Target, a gamma-glutamylcyclotransferase from Xylariales: MAPKGVDEQGRLYFAYGSNLSTTQMRHRCPRSTPVGLAHLADWTWIINKRGYANIVPNNHDRPSQTPAIDGKGNGAGAGSGHGPPWGVYGLVYQLHPDDESKLDRYEGVGFAYERQILEVAWVTTDALPEAEPKQPSHGKGTTRPKSEKINALTYVDSARVTPSTPKDEYIGRMNVGIEEAKLPAAYVNDVIRPYIPAPGI

Starting binder, a nanobody (VHH): EVQLLESGGGLVQPGGSLRLSCAASGRISDLNKLAWFRQAPGKERELVSEIVNGVMIYYADSVKGRFTISRDNSKNTLYLQMNSLKPEDTAVYYCNAFSVRGNTVASYWGQGTLVTVSS

Backbone model:
Amino acid sequence: MAPKGVDEQGRLYFAYGSNLSTTQMRHRCPRSTPVGLAHLADWTWIINKRGYANIVPNNHDRPSQTPAIDGKGNGAGAGSGHGPPWGVYGLVYQLHPDDESKLDRYEGVGFAYERQILEVAWVTTDALPEAEPKQPSHGKGTTRPKSEKINALTYVDSARVTPSTPKDEYIGRMNVGIEEAKLPAAYVNDVIRPYIPAPGI
Amino acid sequence: EVQLLESGGGLVQPGGSLRLSCAASGRISDLNKLAWFRQAPGKERELVSEIVNGVMIYYADSVKGRFTISRDNSKNTLYLQMNSLKPEDTAVYYCNAFSVRGNTVASYWGQGTLVTVSS
Repeated sequence: MAPKGVDEQGRLYFAYGSNLSTTQMRHRCPRSTPVGLAHLADWTWIINKRGYANIVPNNHDRPSQTPAIDGKGNGAGAGSGHGPPWGVYGLVYQLHPDDESKLDRYEGVGFAYERQILEVAWVTTDALPEAEPKQPSHGKGTTRPKSEKINALTYVDSARVTPSTPKDEYIGRMNVGIEEAKLPAAYVNDVIRPYIPAPGI
Repeated sequence: EVQLLESGGGLVQPGGSLRLSCAASGRISDLNKLAWFRQAPGKERELVSEIVNGVMIYYADSVKGRFTISRDNSKNTLYLQMNSLKPEDTAVYYCNAFSVRGNTVASYWGQGTLVTVSS
């Protein structure tokens, strides 16, 4: 009887930055394994002042009175009154306990990122937002429930929440992660590309 | 609960090919991950190939270019096409599936099928 392995000893981890790269994660966390894509609602993806990926919670206030929009700009210096429609897509790993402490070190817990447990929802290929929402079978052949949720370890920088530009070395790592995790193309184009240039242009 | 049953193992000469099958008792499209592992005598079980979220495919370096993982959702079957087999591919091959429901994680394993590559 093969032993029950990773699922008995680990926690779920939601990656939204360069750990989307399964190649990078196999080096950092060799006993851990990717298990699927997920979506975090009501959060926004950015590059923060350290030049790395971060996520910030959306403001739940109802839209305030919009300042008068002048002809040159906008009443917005602040986007905090709106949640973006996308949320955050990421890759979930099951972390082996031996790898969790290594990951905390890679994430600089105590000075760069803090640990949080966030609720994310599984994503299936049939449910990806840019695909036309058509169930291929009527009454049968359903994929995994789209609303199934899990609680996942996430690394969040609550101190550096202002959008900024990526470090040059991070751009390549982020692009490998985008490719390997197979993130939805429309999400990448609308949310990631304003910060992370596509490779090979 | 998902039951997995491997078949297609056997004795083959170096350079030969085999196709392994893993029949599942439930819908494989509902599983987070499908994988093949192998265990050679006296060695730890190692990942050979996996499909994650139906789209992310990985191969171990030792099999890349020679092995192909695939699935047929209508037959609830995972496959491993093994070409250009070498004596070091001799092992028991295991089908593995992984499911996450809520915060409950479950891993399912088949009993294995023996592949012997005899020089």

Residues are numbered sequentially along each chain, not by an antibody scheme. The site centers on the target strand running from Thr33 to Leu37, together with strand residues Leu12, Leu91, Gln94, Trp122, Ile150 and Asn151. Helices contribute Thr22, Arg26, Glu180 and Ala181, and loops contribute Ala2 to Glu8, Glu148 and Lys182. The binder's CDR1 meets Thr33, its CDR2 spans the central strand and the helices, and its CDR3 reaches Trp122, Asn151 and the N-terminal loop.

All structures and binding outcomes here are computed, not measured. Each trial is made on, and compared with, the best design so far, called the template.

## Trial 1

Following R27T+D30Q, the complex shows essentially unchanged predicted binding. Both replacements lie in CDR1. Position 27 has no steady target contact as either Arg or Thr, and Gln30 gives up only the glancing touch of Asp30 on target Arg144. The pose shifts and binder Met56 gains packing on target Lys182. The edited positions seem too peripheral to matter much, and neither replacement is kept.

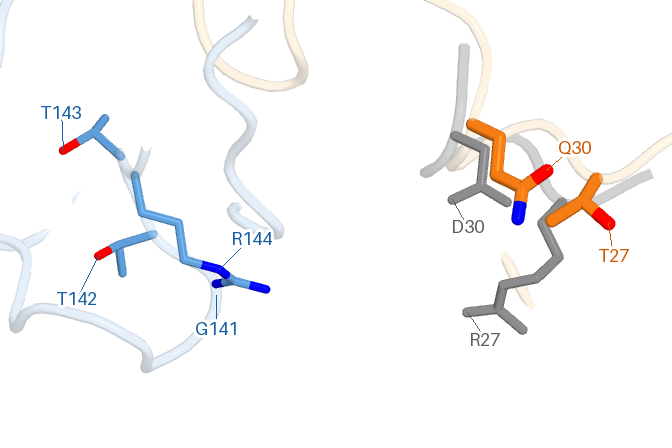
R27T+D30Q near target Gly141 to Arg144, with old side chains in gray, new ones in orange and target residues in blue. The close-ups each come from a single predicted structure, whose polar contacts are dashed; the text goes by what most predictions agree on, which may be fewer bonds.

## Trial 2

It would seem that L31W+E50W+N53Q leaves predicted affinity lower. In CDR1, Trp31 makes no steady contact, like the leucine before it. In CDR2, Trp50 packs on target Pro34 but forfeits the salt bridge from Glu50 to target Arg26. Gln53 keeps the packing on target Gly36 and Leu37 and adds hydrogen bonds to the backbone of Leu37 and Val123.

The pose shifts, and binder Val55 and Trp109 lose their contacts with target Lys182 and Ala2, respectively. The missing salt bridge is a plausible cause, although this trial cannot separate the replacements. The template stands.

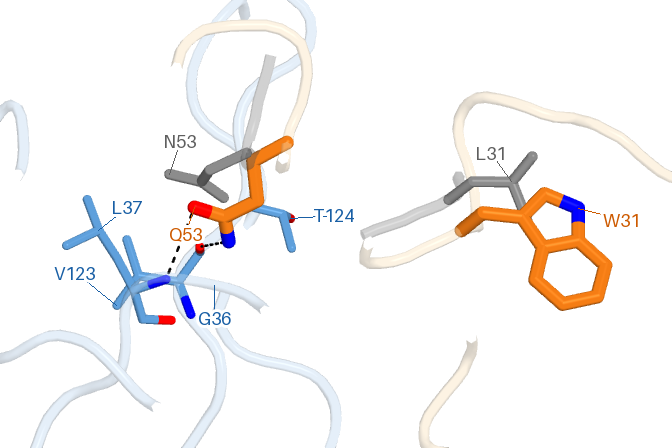
L31W and N53Q, shown with target Gly36, Leu37, Val123 and Thr124.

## Trial 3

With V55Y+F98Y+S107L, modelled binding weakens. In CDR2, Tyr55 packs on target Leu128 instead of Thr125, stays on Lys182 and hydrogen-bonds to its backbone. In CDR3, Tyr98 keeps target Val35 but exchanges Asp7 and Gln94 for Thr33, while Leu107 moves from target Asp7 to Val6 and Glu8.

The pose shifts and binder Trp109 leaves target Ala2. Every new side chain is larger, so together they may seat the binder less well, but no single one can be blamed. All are discarded.

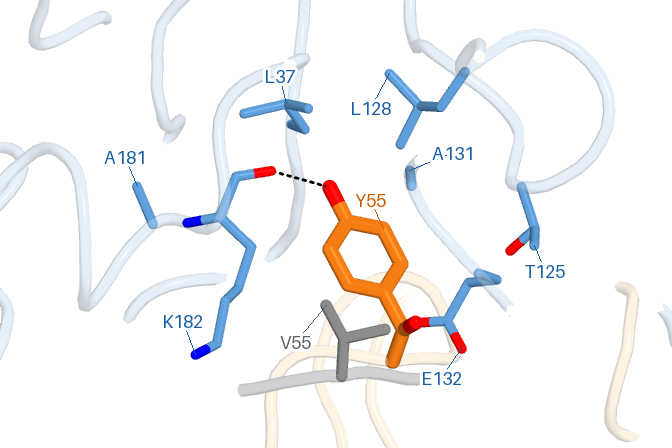
V55Y among target Leu37, Thr125, Leu128, Ala181 and Lys182.

## Trial 4

The Y58R variant is predicted to bind more weakly than the template. Tyr58 of CDR2 packs on target Arg26, and an aromatic ring is a good neighbor for the flat, charged end of arginine. Arg58 instead packs on and hydrogen-bonds to target Thr22, bringing its positive charge close to Arg26. The pose shifts, and the binder loses both the Glu50 salt bridge and the Trp109 contact. Repulsion and the loss of ring packing probably outweigh the new bond, and Tyr58 stays.

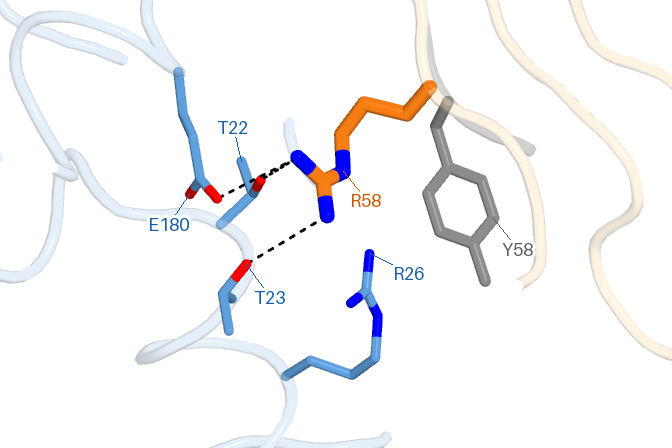
Y58R beside target Thr22, Thr23, Arg26 and Glu180.

## Trial 5

Applied to the template, S107N is predicted to be about neutral for binding. Ser107 of CDR3 packs on target Asp7, whereas Asn107 only grazes Gly5, Val6 and Asp7. Binder Trp109 also loses target Ala2. The amide finds no hydrogen-bond partner here, and the lost packing apparently costs little. The replacement is not adopted.

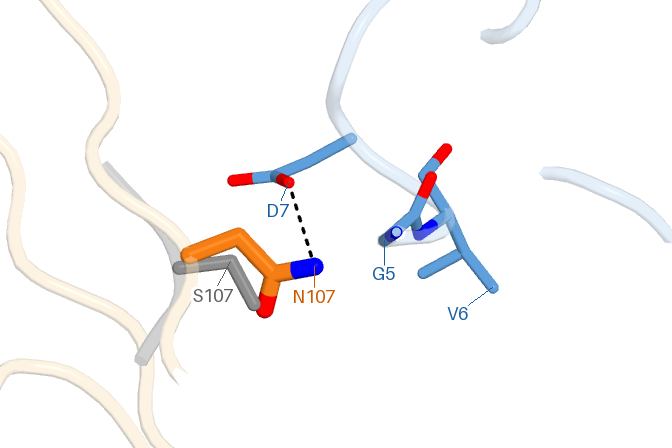
S107N next to target Gly5, Val6 and Asp7.

## Trial 6

If N53D+V55R is introduced, the predicted result is improved binding. Asn53 of CDR2 packs on target Gly36 and Leu37; Asp53 stays on Gly36 and hydrogen-bonds to the Leu37 backbone. Val55 packs on target Thr125 and Lys182; Arg55 stays on Lys182 and hydrogen-bonds to the backbone of Ala181 and Lys182. Binder Asn32 also gains packing on target Val35.

A carboxylate suits an exposed backbone NH, and arginine suits backbone carbonyls, which may explain the gain. Their separate shares are unknown, and both enter the template.

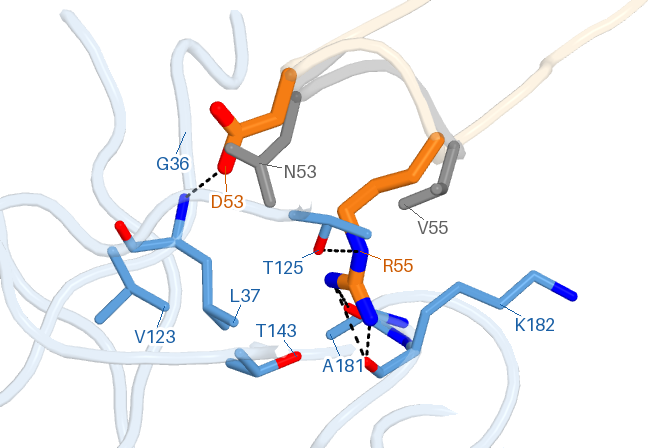
N53D+V55R with target Gly36, Leu37, Thr125, Ala181 and Lys182.

## Trial 7

Following E50D, the complex shows impaired binding in the model. Aspartate keeps the negative charge but is a methylene shorter. The salt bridge to target Arg26 disappears, leaving only a faint contact with target Thr33. Charge alone appears insufficient without the reach of glutamate, so Glu50 is retained.

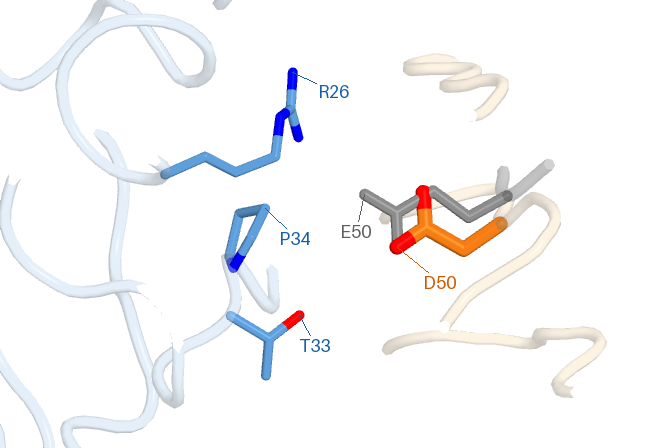
E50D with target Arg26, Thr33 and Pro34.

## Trial 8

It would seem that D53V lowers the computed affinity. Val53 still packs on target Gly36, but its nonpolar side chain cannot supply the hydrogen bond to the Leu37 backbone. This single replacement suggests that the bond is useful and that packing alone does not substitute for it. Asp53 remains.

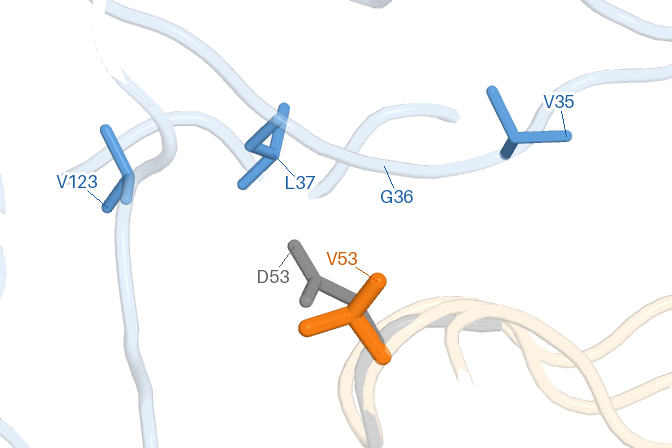
D53V against target Val35, Gly36, Leu37 and Val123.

## Trial 9

With Y58K, predicted binding weakens. Lys58 hydrogen-bonds to target Thr22 and Thr23 and forms a salt bridge with target Glu180. Like Arg58, however, it gives up the ring packing on target Arg26 and sets a like charge nearby. Even these attractive polar contacts seem unable to compensate, and the template is unchanged.

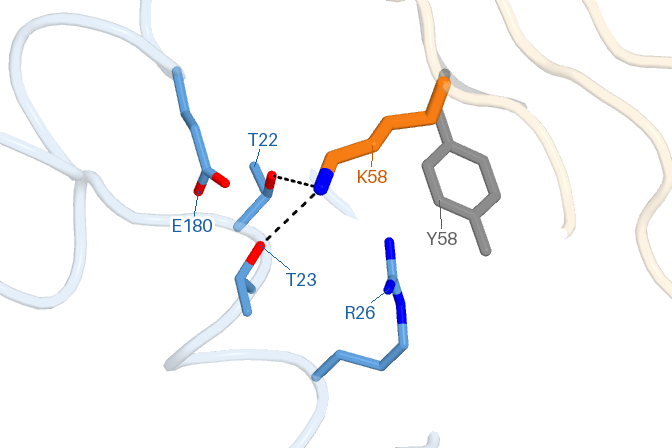
Y58K among target Thr22, Thr23, Arg26 and Glu180.

## Trial 10

The Y58G variant is expected to bind far more weakly than the template. Gly58 has no side chain to cover target Arg26 and makes no steady contact, although binder Val100 gains packing on target Leu12. No charge is introduced, so repulsion cannot be the whole story at position 58. The loss of the ring, common to all the variants, is the likelier shared cause, and glycine may also loosen the backbone. Tyr58 is kept.

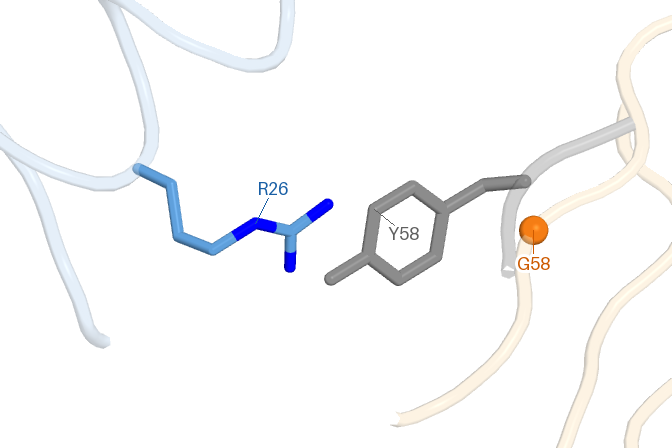
Y58G opposite target Arg26.

## Trial 11

Applied to the template, A106H favors binding in the prediction. This CDR3 position only brushes target Asp7, both as alanine and as histidine. An imidazole can donate a hydrogen bond to a carboxylate, but none appears at this stage, so the contacts do not explain the gain. His106 is carried forward.

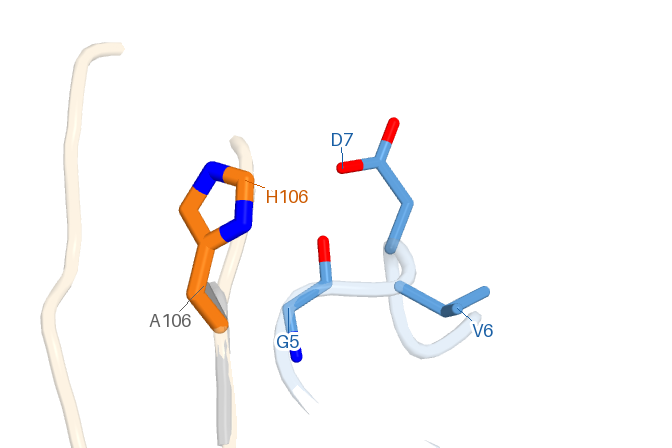
A106H near target Gly5, Val6 and Asp7.

## Trial 12

If N32R+F98I+S107N is introduced, binding is predicted to improve. In CDR1, Arg32 keeps the packing of Asn32 on target Val35, hydrogen-bonds to its backbone and extends to target Trp122. In CDR3, Ile98 retains target Val35 but drops the contact that Phe98 now makes with Thr33. Asn107 packs on and hydrogen-bonds to target Glu8, whereas Ser107 in this template only grazes Gly5.

Elsewhere, binder Lys33 gains packing on target Thr33, and binder Val105 on target Leu12. Binder Arg55 loses its bond to Ala181, and Val100 its contact with Val35. The new hydrogen bonds may account for the gain, but credit belongs to the set: S107N alone is about neutral on the earlier template of trial 5. All the replacements join the template.

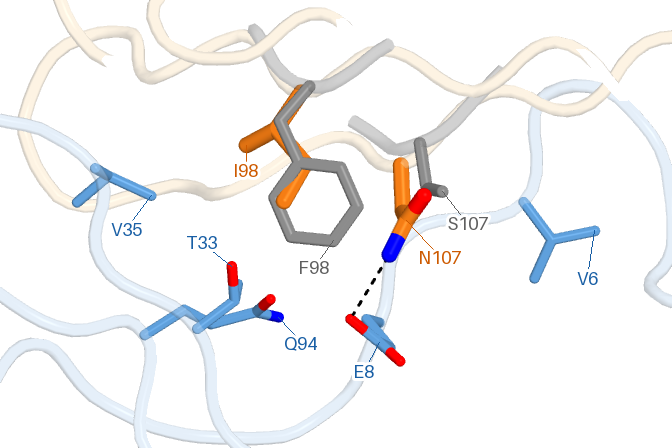
F98I and S107N with target Val6, Glu8, Thr33, Val35 and Gln94.

## Trial 13

Following S99R+V100I, the complex shows much the same predicted binding. Position 99 of CDR3 has no steady target contact with either side chain. Ile100 keeps the packing of Val100 on target Trp122 and also reaches Leu12 and Val35. This hydrophobic patch accommodates the larger residue, but the pair brings no clear benefit and is not kept.

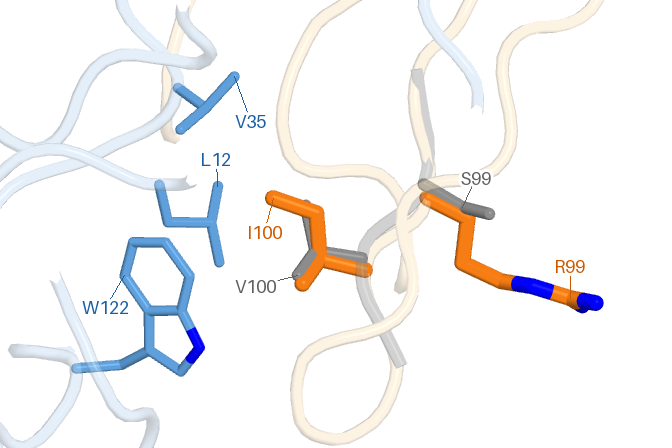
S99R+V100I with target Leu12, Val35 and Trp122.

## Trial 14

It would seem that E50I leaves modelled affinity far lower. Ile50 packs on target Thr33 and Pro34 but cannot pair with Arg26. Binder Tyr58 also leaves Arg26 for target Thr22 and Pro34, Arg32 loses its bond to the Val35 backbone, and Lys33 loses its packing on Thr33. A new salt bridge from binder Glu44 to target Arg31 does not make up the difference.

Every variant at position 50 loses the bridge to Arg26. The wider disruption here may explain why isoleucine costs more than aspartate. Glu50 stays.

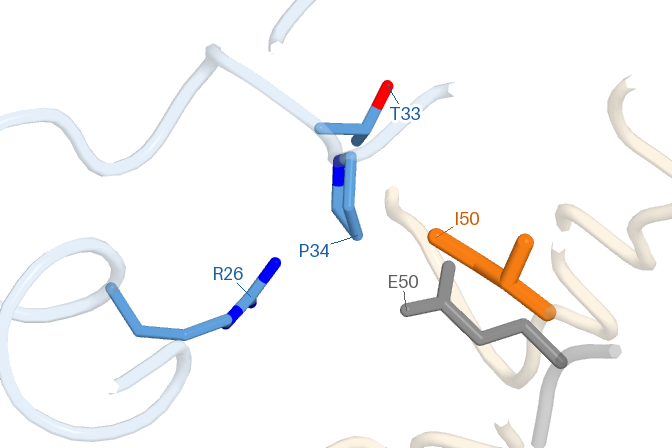
E50I with target Arg26, Thr33 and Pro34.

## Trial 15

With N103T, computed binding weakens. Asn103 of CDR3 packs on target Ile150 and Asn151 and hydrogen-bonds to the Asn151 backbone. Thr103 keeps only the packing on Asn151, probably because its shorter, branched side chain cannot place a polar group as the amide does. Binder Arg55 regains its bond to target Ala181, but this does not compensate, and the replacement is discarded.

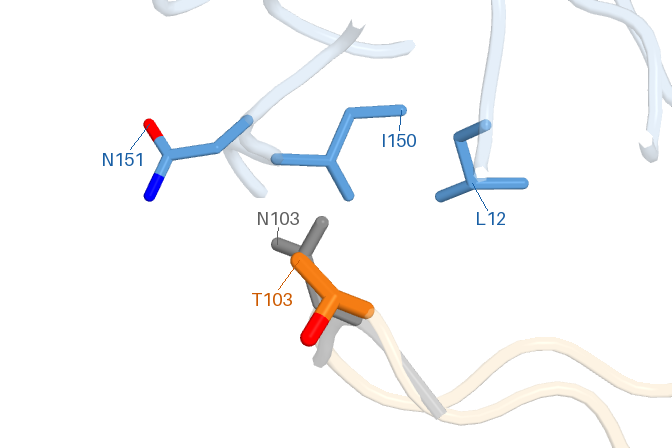
N103T beside target Leu12, Ile150 and Asn151.

## Final design

The best design is the template from trial 12: EVQLLESGGGLVQPGGSLRLSCAASGRISDLRKLAWFRQAPGKERELVSEIVDGRMIYYADSVKGRFTISRDNSKNTLYLQMNSLKPEDTAVYYCNAISVRGNTVHNYWGQGTLVTVSS

It carries N32R+N53D+V55R+F98I+A106H+S107N and is predicted to bind far better than the starting nanobody, with a confidently modelled interface. In this complex, binder His106 packs on and hydrogen-bonds to target Asp7.

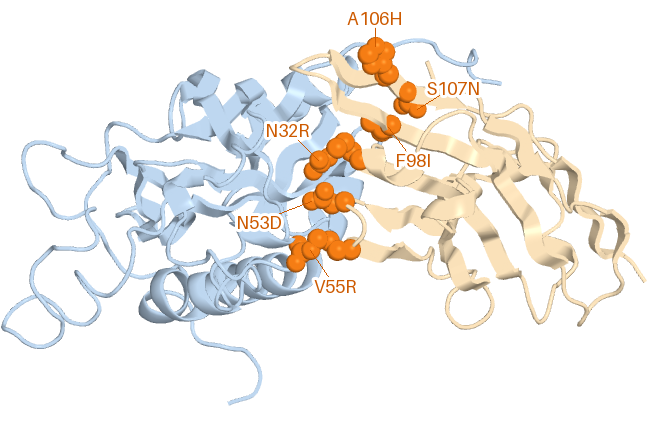
The final complex, with the target in pale blue, the binder in pale orange and the side chains that differ from the start as orange spheres.

## What the target favors

Most clearly, the predictions favor engaging target Arg26 with both an acid long enough to reach it, binder Glu50, and an aromatic ring, binder Tyr58. They also favor polar side chains that meet the target backbone, Asp53 at Leu37 and Asn103 at Asn151. Binder Arg32 and Arg55 make similar bonds to Val35 and Lys182, although each is supported only in combination.

Hydrophobic binder residues fill the rest: Val52 and Ile98 on target Val35, Met56 on Leu91 and Ala181, Val100 on Trp122, and Val105 on Leu12. Their individual contributions are untested. The acidic Asp7 and Glu8 of the target appear to suit hydrogen-bond donors at binder positions 106 and 107.

The predictions disfavor shortening or removing the acid at position 50, replacing the ring at 58 with glycine or a positive residue, and giving up the backbone hydrogen bonds at 53 and 103. New contacts elsewhere do not, in these trials, repay such losses.